Biochemist: An arginine sits on a loop beside the strands that form this site, in a C2 domain-containing protein from Pancrustacea. The binder is a 63-residue miniprotein.

Target sequence: MSRENSLGEILFSLSYLPTAERLTVVIVKARNLQFAGPSGDPYVKVYLLRNGKKVHKKKTQSKRNETCPIFNEAMIFSVPNNALQGLEVRVTVADSSGVIGHVIVGGAAAGKALSHWTQMLASLRKPVAMWHPLLQPQHLP

Starting binder: MKKKKSKKELLKEIAEIIKALAKHYATDIKDFIKDGDKEDEEDFIEEFLNNAEMLIKIHIEGR

Predicted complex (target, then binder):
Amino acid sequence: MSRENSLGEILFSLSYLPTAERLTVVIVKARNLQFAGPSGDPYVKVYLLRNGKKVHKKKTQSKRNETCPIFNEAMIFSVPNNALQGLEVRVTVADSSGVIGHVIVGGAAAGKALSHWTQMLASLRKPVAMWHPLLQPQHLP
Amino acid sequence: MKKKKSKKELLKEIAEIIKALAKHYATDIKDFIKDGDKEDEEDFIEEFLNNAEMLIKIHIEGR
């Protein structure tokens, strides 16, 4: 579909440390971003959603006029082991003009987003990094 | 094909990766150090090192 690579892609890692009850998202880089407007100053927002409600938010610094920005920013969240089942991680790339696109990973996801979540759980304590195509908010599977 | 980076450029990139990662971890590590839980401290250090290794491999190997 034209949407898969039309908004760009985001590379991030997931890791979960069950003893510390710590979920870590590292926003590594993006590529081929289609800016939402003329300013071209992308940044990444990460929301944790538990049972559909936003419970945490973190964001990266903005990068000026970069369609392939490098972030290398860690986002560390306290997540109890029993909260993982209902957890979603929404990774949104935006600029000052609006949202460029996003991806949601979690147990209720499909395709690559579910594979990423599943591999994180299978490889506890070690980060798993994957590229994801950015999708418009209303078109996620 | 991507241009080959000099050794000096690679070392600078590695240093910047470590500095950026440490900055974010330093904000959160204060909470664990204050609690005095040695197992959490060791896990935090291991997690930092695993993420640093991952980032270095991604940027050097061109993933």
């Amino acid at each position: 579909m034209s949407r898969e690579n039309s908004l760009g892609e985001i590379l991030f890692s997931l890791s979960y440390l069950p003893t510390a009850e710590r979920l870590t998202v590292v926003i590594v880089k993006a590529r081929n971003l289609q800016f939402a407007g003329p300013s071209g100053d992308p940044y990444v927002k990460v929301y944790l959603l538990r049972n559909g409600k936003k419970v945490h938010k973190k964001k990266t610094q903005s990068k000026r006029n970069e369609t392939c920005p490098i972030f290398n920013e860690a986002m560390i969240f306290s997540v109890p082991n029993n909260a993982l089942q209902g957890l979603e991680v929404r990774v949104t790339v935006a600029d000052s003009s609006g949202v460029i696109g996003h991806v949601i990973v979690g147990g209720a996801a499909a395709g690559k987003a579910l594979s990423h979540w599943t591999q994180m759980l299978a490889s506890l304590r070690k980060p798993v990094a994957m590229w994801h195509p950015l999708l418009q908010p209303q078109h996620l599977p | 094909m991507k241009k080959k980076k000099s050794k000096k450029e690679l070392l600078k990139e590695i240093a910047e990766i470590i500095k950026a990662l440490a900055k974010h971890y330093a904000t959160d590590i204060k909470d664990f150090i204050k609690d005095g839980d040695k197992e959490d401290e060791e896990d935090f250090i291991e997690e930092f090192l695993n993420n640093a290794e991952m980032l270095i491999k991604i940027h050097i190997e061109g993933r």

How do they meet?

Structural biologist: Two binder helices lie across the strands. The target offers hydrophobic L11, L17, V26, V28 and I76, polar S15, T24 and N72, and charged R22, along with that loop arginine, R125. All structures and binding effects here are computed, not measured. Each candidate is built on, and compared with, the best design so far, the incumbent.

Biochemist: What does H24T/E47N do?

Structural biologist: It is predicted to improve binding and becomes the incumbent. Binder T24 trades the histidine's hydrogen bond with target E73 for one to the A74 backbone. N47 gives up a salt bridge with target R22, but keeps the bond to target T24, adds one to S15 and touches L17. Short polar side chains may suit these close strands, though neither mutation is tested alone.

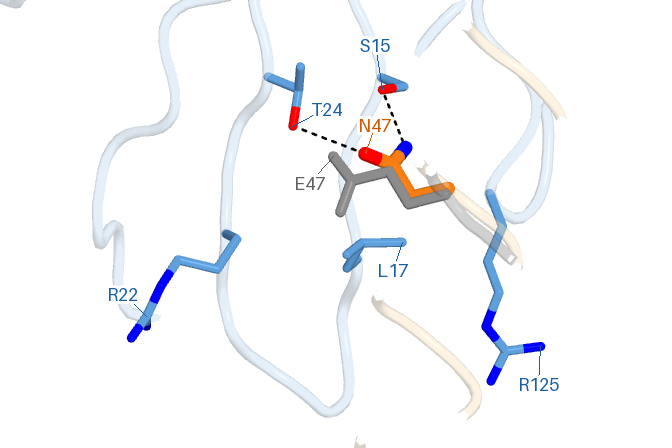
E47N near target S15, L17, R22, T24 and R125, with the old side chain gray, the new one orange and target residues blue. Throughout, dashed lines are the polar contacts of just the one model drawn; only those that persist from model to model count as bonds in the text.

Biochemist: And L21N/Y25L/D43N?

Structural biologist: That is predicted to impair binding severely. Beforehand, binder L21 grazes target A74, Y25 rests on I76 and D43 pairs with R125. Afterwards the binder cannot be placed reliably, so there are no new contacts to read. Losing the charge and the ring are both plausible causes.

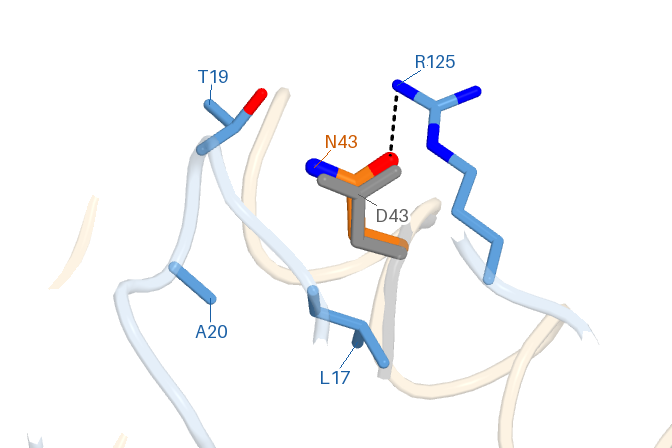
D43N with target L17, T19, A20 and R125.

Biochemist: How does E13Q/L21A fare?

Structural biologist: The complex is predicted to be destabilized. Binder E13 and L21 only brush target I70 and A74, respectively, and their replacements make no lasting contact. Such faint contacts explain little, although alanine may leave a gap.

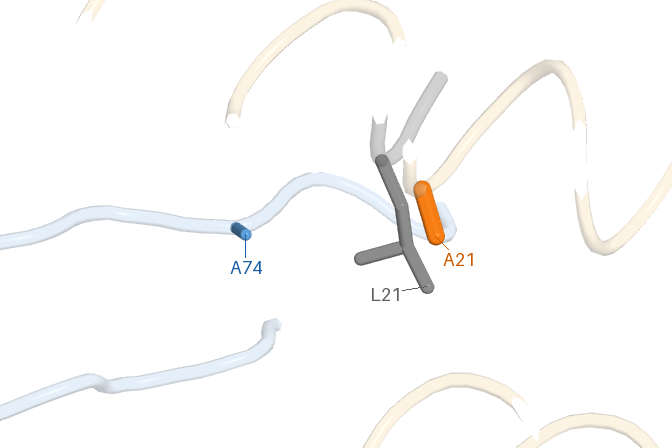
L21A beside target A74.

Biochemist: What about D43E/A52I/R63I?

Structural biologist: These are predicted to stabilize the complex, and all are kept. Binder E43 retains the salt bridge to target R125, now touches L17 and T19, and hydrogen bonds to T19 and the backbone of T19 and A20. Position 52 stays clear of the target, while I63 loses the arginine's bonds to K29 and A129. The extra methylene at 43 is the likeliest contributor, letting one carboxylate reach two loops.

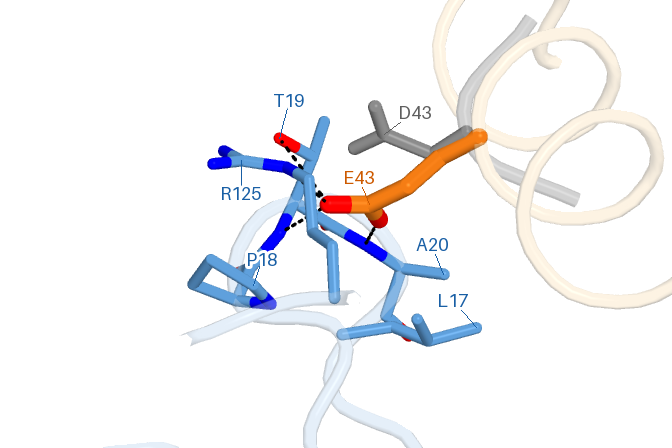
D43E among target L17, P18, T19, A20 and R125.

Biochemist: Where does L21Q/D40E lead?

Structural biologist: To a predicted improvement in binding, and a new incumbent. Binder Q21 exchanges leucine's contacts with target V26 and A74 for a hydrogen bond to the N72 backbone. E40 touches T19 as well as A20, and binder D28 gains a salt bridge with target R22. Reach may matter at 21, since the shorter asparagine and alanine appear only in losing candidates.

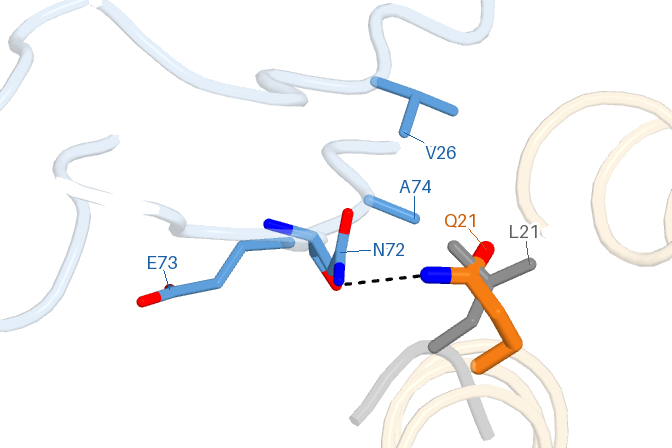
L21Q near target V26, N72, E73 and A74.

Biochemist: What happens with E43M/F44V/I58V?

Structural biologist: Binding is predicted to be impaired. Binder M43 still lies against target T19 and R125, but cannot supply the salt bridge or the hydrogen bonds. V44 loses the phenylalanine's contact with I76, and V58 only skims L11 and V28, where isoleucine sits snugly. Any of these losses could contribute.

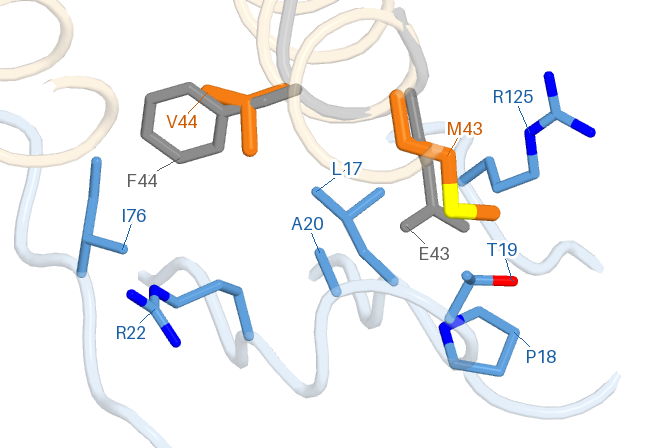
E43M and F44V with target L17, P18, T19, A20, R22, I76 and R125.

Biochemist: And E43A/I58T?

Structural biologist: A large destabilization is predicted. Binder A43 keeps only a contact with target R125, without any of glutamate's polar bonds. T58 hardly reaches L11 and V28, and brings a hydroxyl to a greasy patch. Both ends of the second helix probably lose their grip.

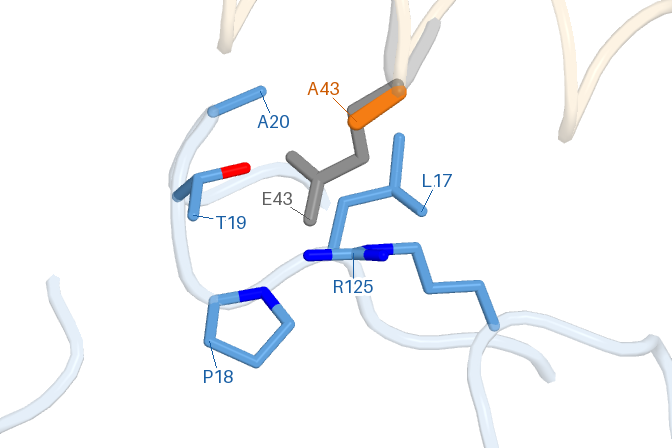
E43A facing target L17, P18, T19, A20 and R125.

Biochemist: What do the arginines of Y25R/N47R do?

Structural biologist: They are predicted to impair binding. Binder R25 leaves target I76, which the tyrosine covers. R47 touches I76 instead, abandoning asparagine's bonds to target S15, T24 and the R125 backbone. Arginine is probably too long for that niche, and its charge may be unwelcome near target R22 and R125.

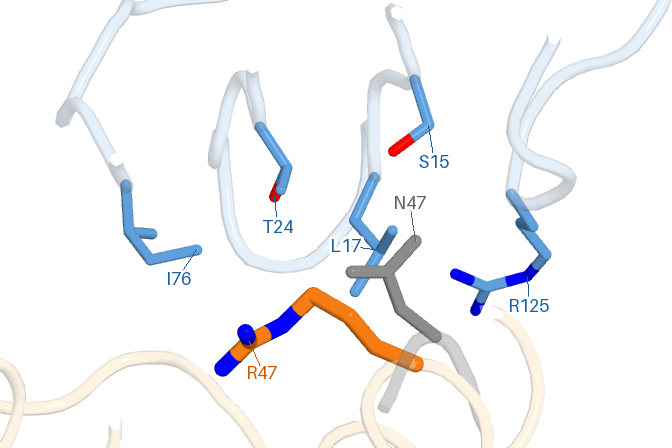
N47R with target S15, L17, T24, I76 and R125.

Biochemist: How about A20L/E39K/I58F/I63V?

Structural biologist: Predicted binding is essentially unchanged, so the incumbent stays. Binder L20 reaches target E73, and position 39 grazes T19 with either charge. F58 keeps the contacts with L11 and V28 and adds A129, while V63 loses a backbone bond to K29. Position 58 seems to accept extra bulk, though opposing effects could be cancelling.

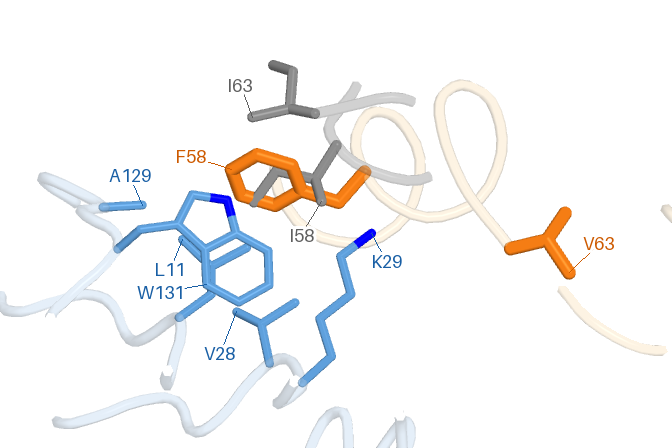
I58F and I63V near target L11, V28, K29, A129 and W131.

Biochemist: What is the outcome for F32D/N47Q/L55I/I63A?

Structural biologist: They are predicted to destabilize the complex sharply. Binder D32 gains a salt bridge with target R22, but D28 loses its own, and the ring covering target A20 and R22 is gone. Q47 keeps the bonds to target S15 and T24 but not the R125 backbone. I55 shifts from V28 toward N72, and A63 preserves the backbone bond to K29. The new charge pair apparently cannot offset the combined losses.

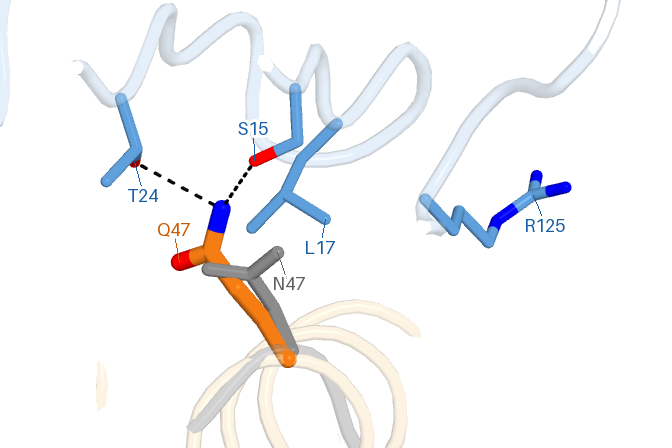
N47Q with target S15, L17, T24 and R125.

Biochemist: And D37K/N51T?

Structural biologist: The pair is predicted to improve binding and is carried forward. Binder loop position 37 has no stable target contact either way, and T51 touches target V26 and P127 more lightly than asparagine does. Binder F44 gains L17 and R22, while N47 loses its bond to target T24. These contacts offer no clear explanation.

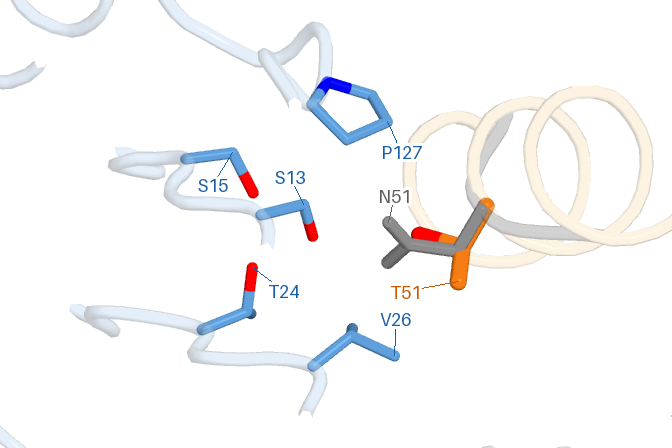
N51T near target S13, S15, T24, V26 and P127.

Biochemist: What comes of E39P/E40M/L55Q?

Structural biologist: Predicted binding is impaired. Binder P39 loses a faint contact with target T19, while M40 covers T19 and A20 as glutamate does. Q55 hydrogen bonds to target N72 but lets go of V28, and binder Q21 loses its bond to the N72 backbone. An amide may be a poor substitute for leucine over two valines.

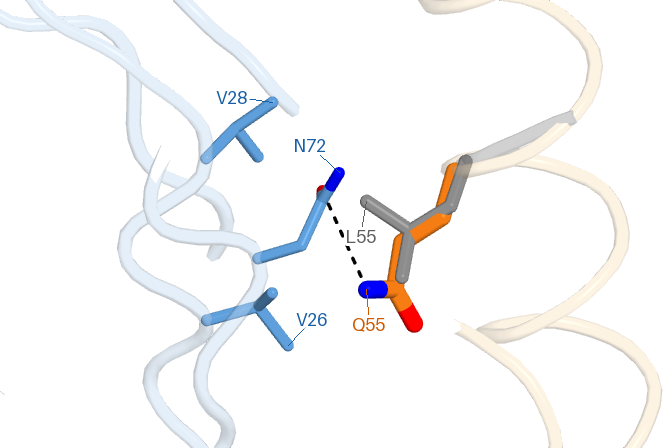
L55Q beside target V26, V28 and N72.

Biochemist: How does A20T/A22V/F48M/N50A compare?

Structural biologist: It is predicted to stabilize the complex and takes over as incumbent. Binder position 20 still just brushes target N72, positions 22 and 48 stay off the target, and A50 meets P127 as asparagine does. Binder T51 now settles against V26, and L55 against N72. The helices may sit better, since alanine favors a helix more than asparagine does, but the cause is unresolved.

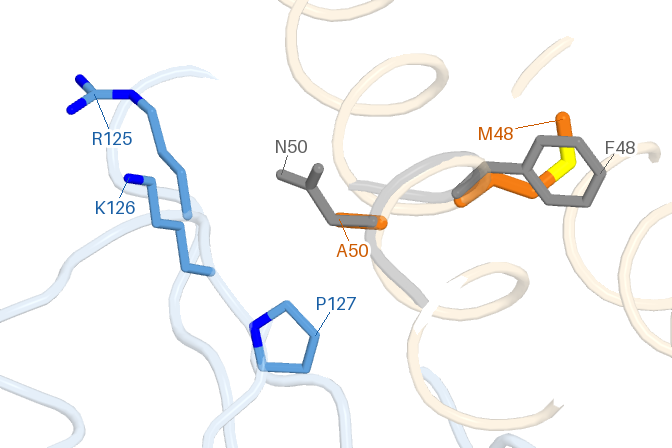
N50A and F48M, with target R125, K126 and P127.

Biochemist: What about I17P/Y25P?

Structural biologist: Here binding is predicted to be greatly impaired. Binder P17 moves closer to target N72, but P25 scarcely reaches I76. Binder Q21 loses its backbone partner, and T51 and M54 come off target V26. Proline lacks the amide hydrogen a helix needs, so two in the first helix probably distort the binding face.

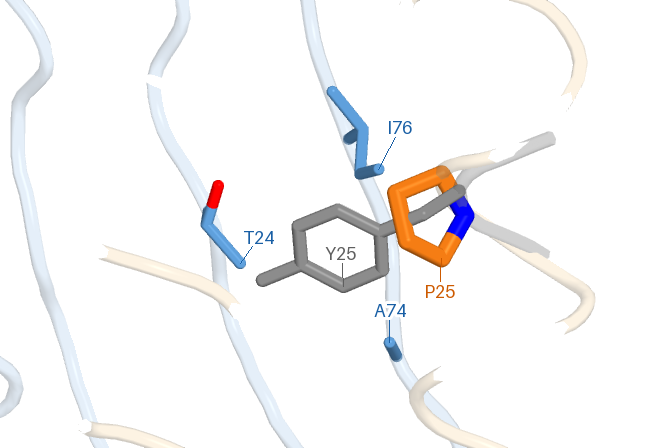
Y25P near target T24, A74 and I76.

Biochemist: And E40D/L55Q?

Structural biologist: The prediction is a strongly destabilized complex. Binder D40 still touches target T19 and A20. Q55 again trades V28 for a hydrogen bond to N72, and binder T51 loses V26. Both candidates containing Q55 lose, which suggests hydrophobic cover matters more than that bond. Both also replace E40, however, so the blame cannot be separated.

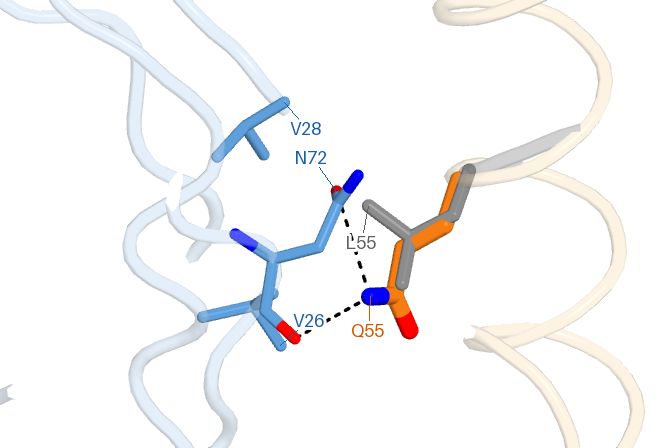
L55Q against target V26, V28 and N72.

Biochemist: What does F44L/I63Q do?

Structural biologist: It is predicted to leave binding about the same, and is not adopted. Binder L44 only grazes target L17, whereas phenylalanine spans L17, R22 and I76. Q63 loses the backbone bond to K29. Binder H59 gains contacts with target I70 and N72, including a hydrogen bond to the latter, which may compensate.

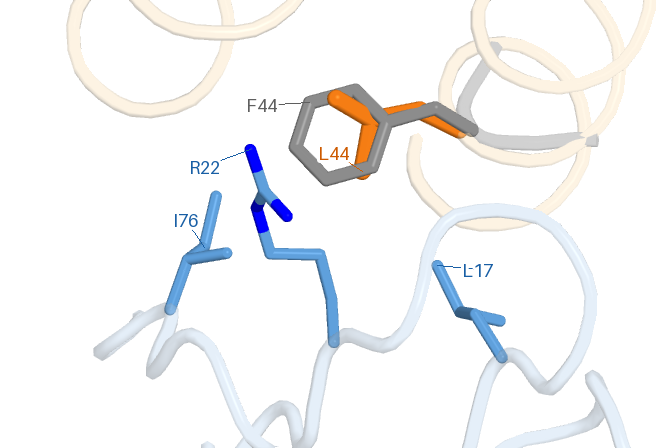
F44L with target L17, R22 and I76.

Biochemist: Which design is best overall?

Structural biologist: The incumbent that accumulates H24T/E47N, D43E/A52I/R63I, L21Q/D40E, D37K/N51T and A20T/A22V/F48M/N50A. It is predicted to bind far better than the start, with a confidently modelled interface.

Final binder: MKKKKSKKELLKEIAEIIKTQVKTYATDIKDFIKDGKKEEEEEFIENMLATIEMLIKIHIEGI

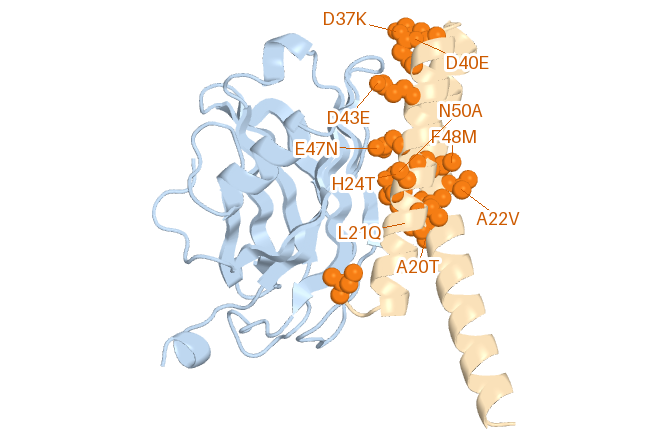
The final complex, with the target pale blue, the binder pale orange and side chains that differ from the start as orange spheres.

Biochemist: So what does this target want from a binder?

Structural biologist: Every mutation comes with others, so the preferences are inferred. At the loops, the predictions favor glutamate at binder 43, linking target R125 to T19 and A20, with another glutamate at 40 and a compact asparagine at 47 bonding to S15 and the R125 backbone.

Across the strands they favor hydrophobic cover: binder M54 and L55 over target V26, L55 over V28 too, and isoleucine or perhaps phenylalanine at 58 over L11 and V28. On the first helix, they favor binder Q21 reaching the target N72 backbone, a small T24 against A74, Y25 on I76, and D28 and F32 beside R22. Binder 44 seems to accept phenylalanine or leucine, and 63 tolerates variety.

They disfavor removing the charge at binder 43, lengthening 47, shrinking 58, putting an amide at 55, replacing the rings at 25 and 32, and placing prolines within the first helix.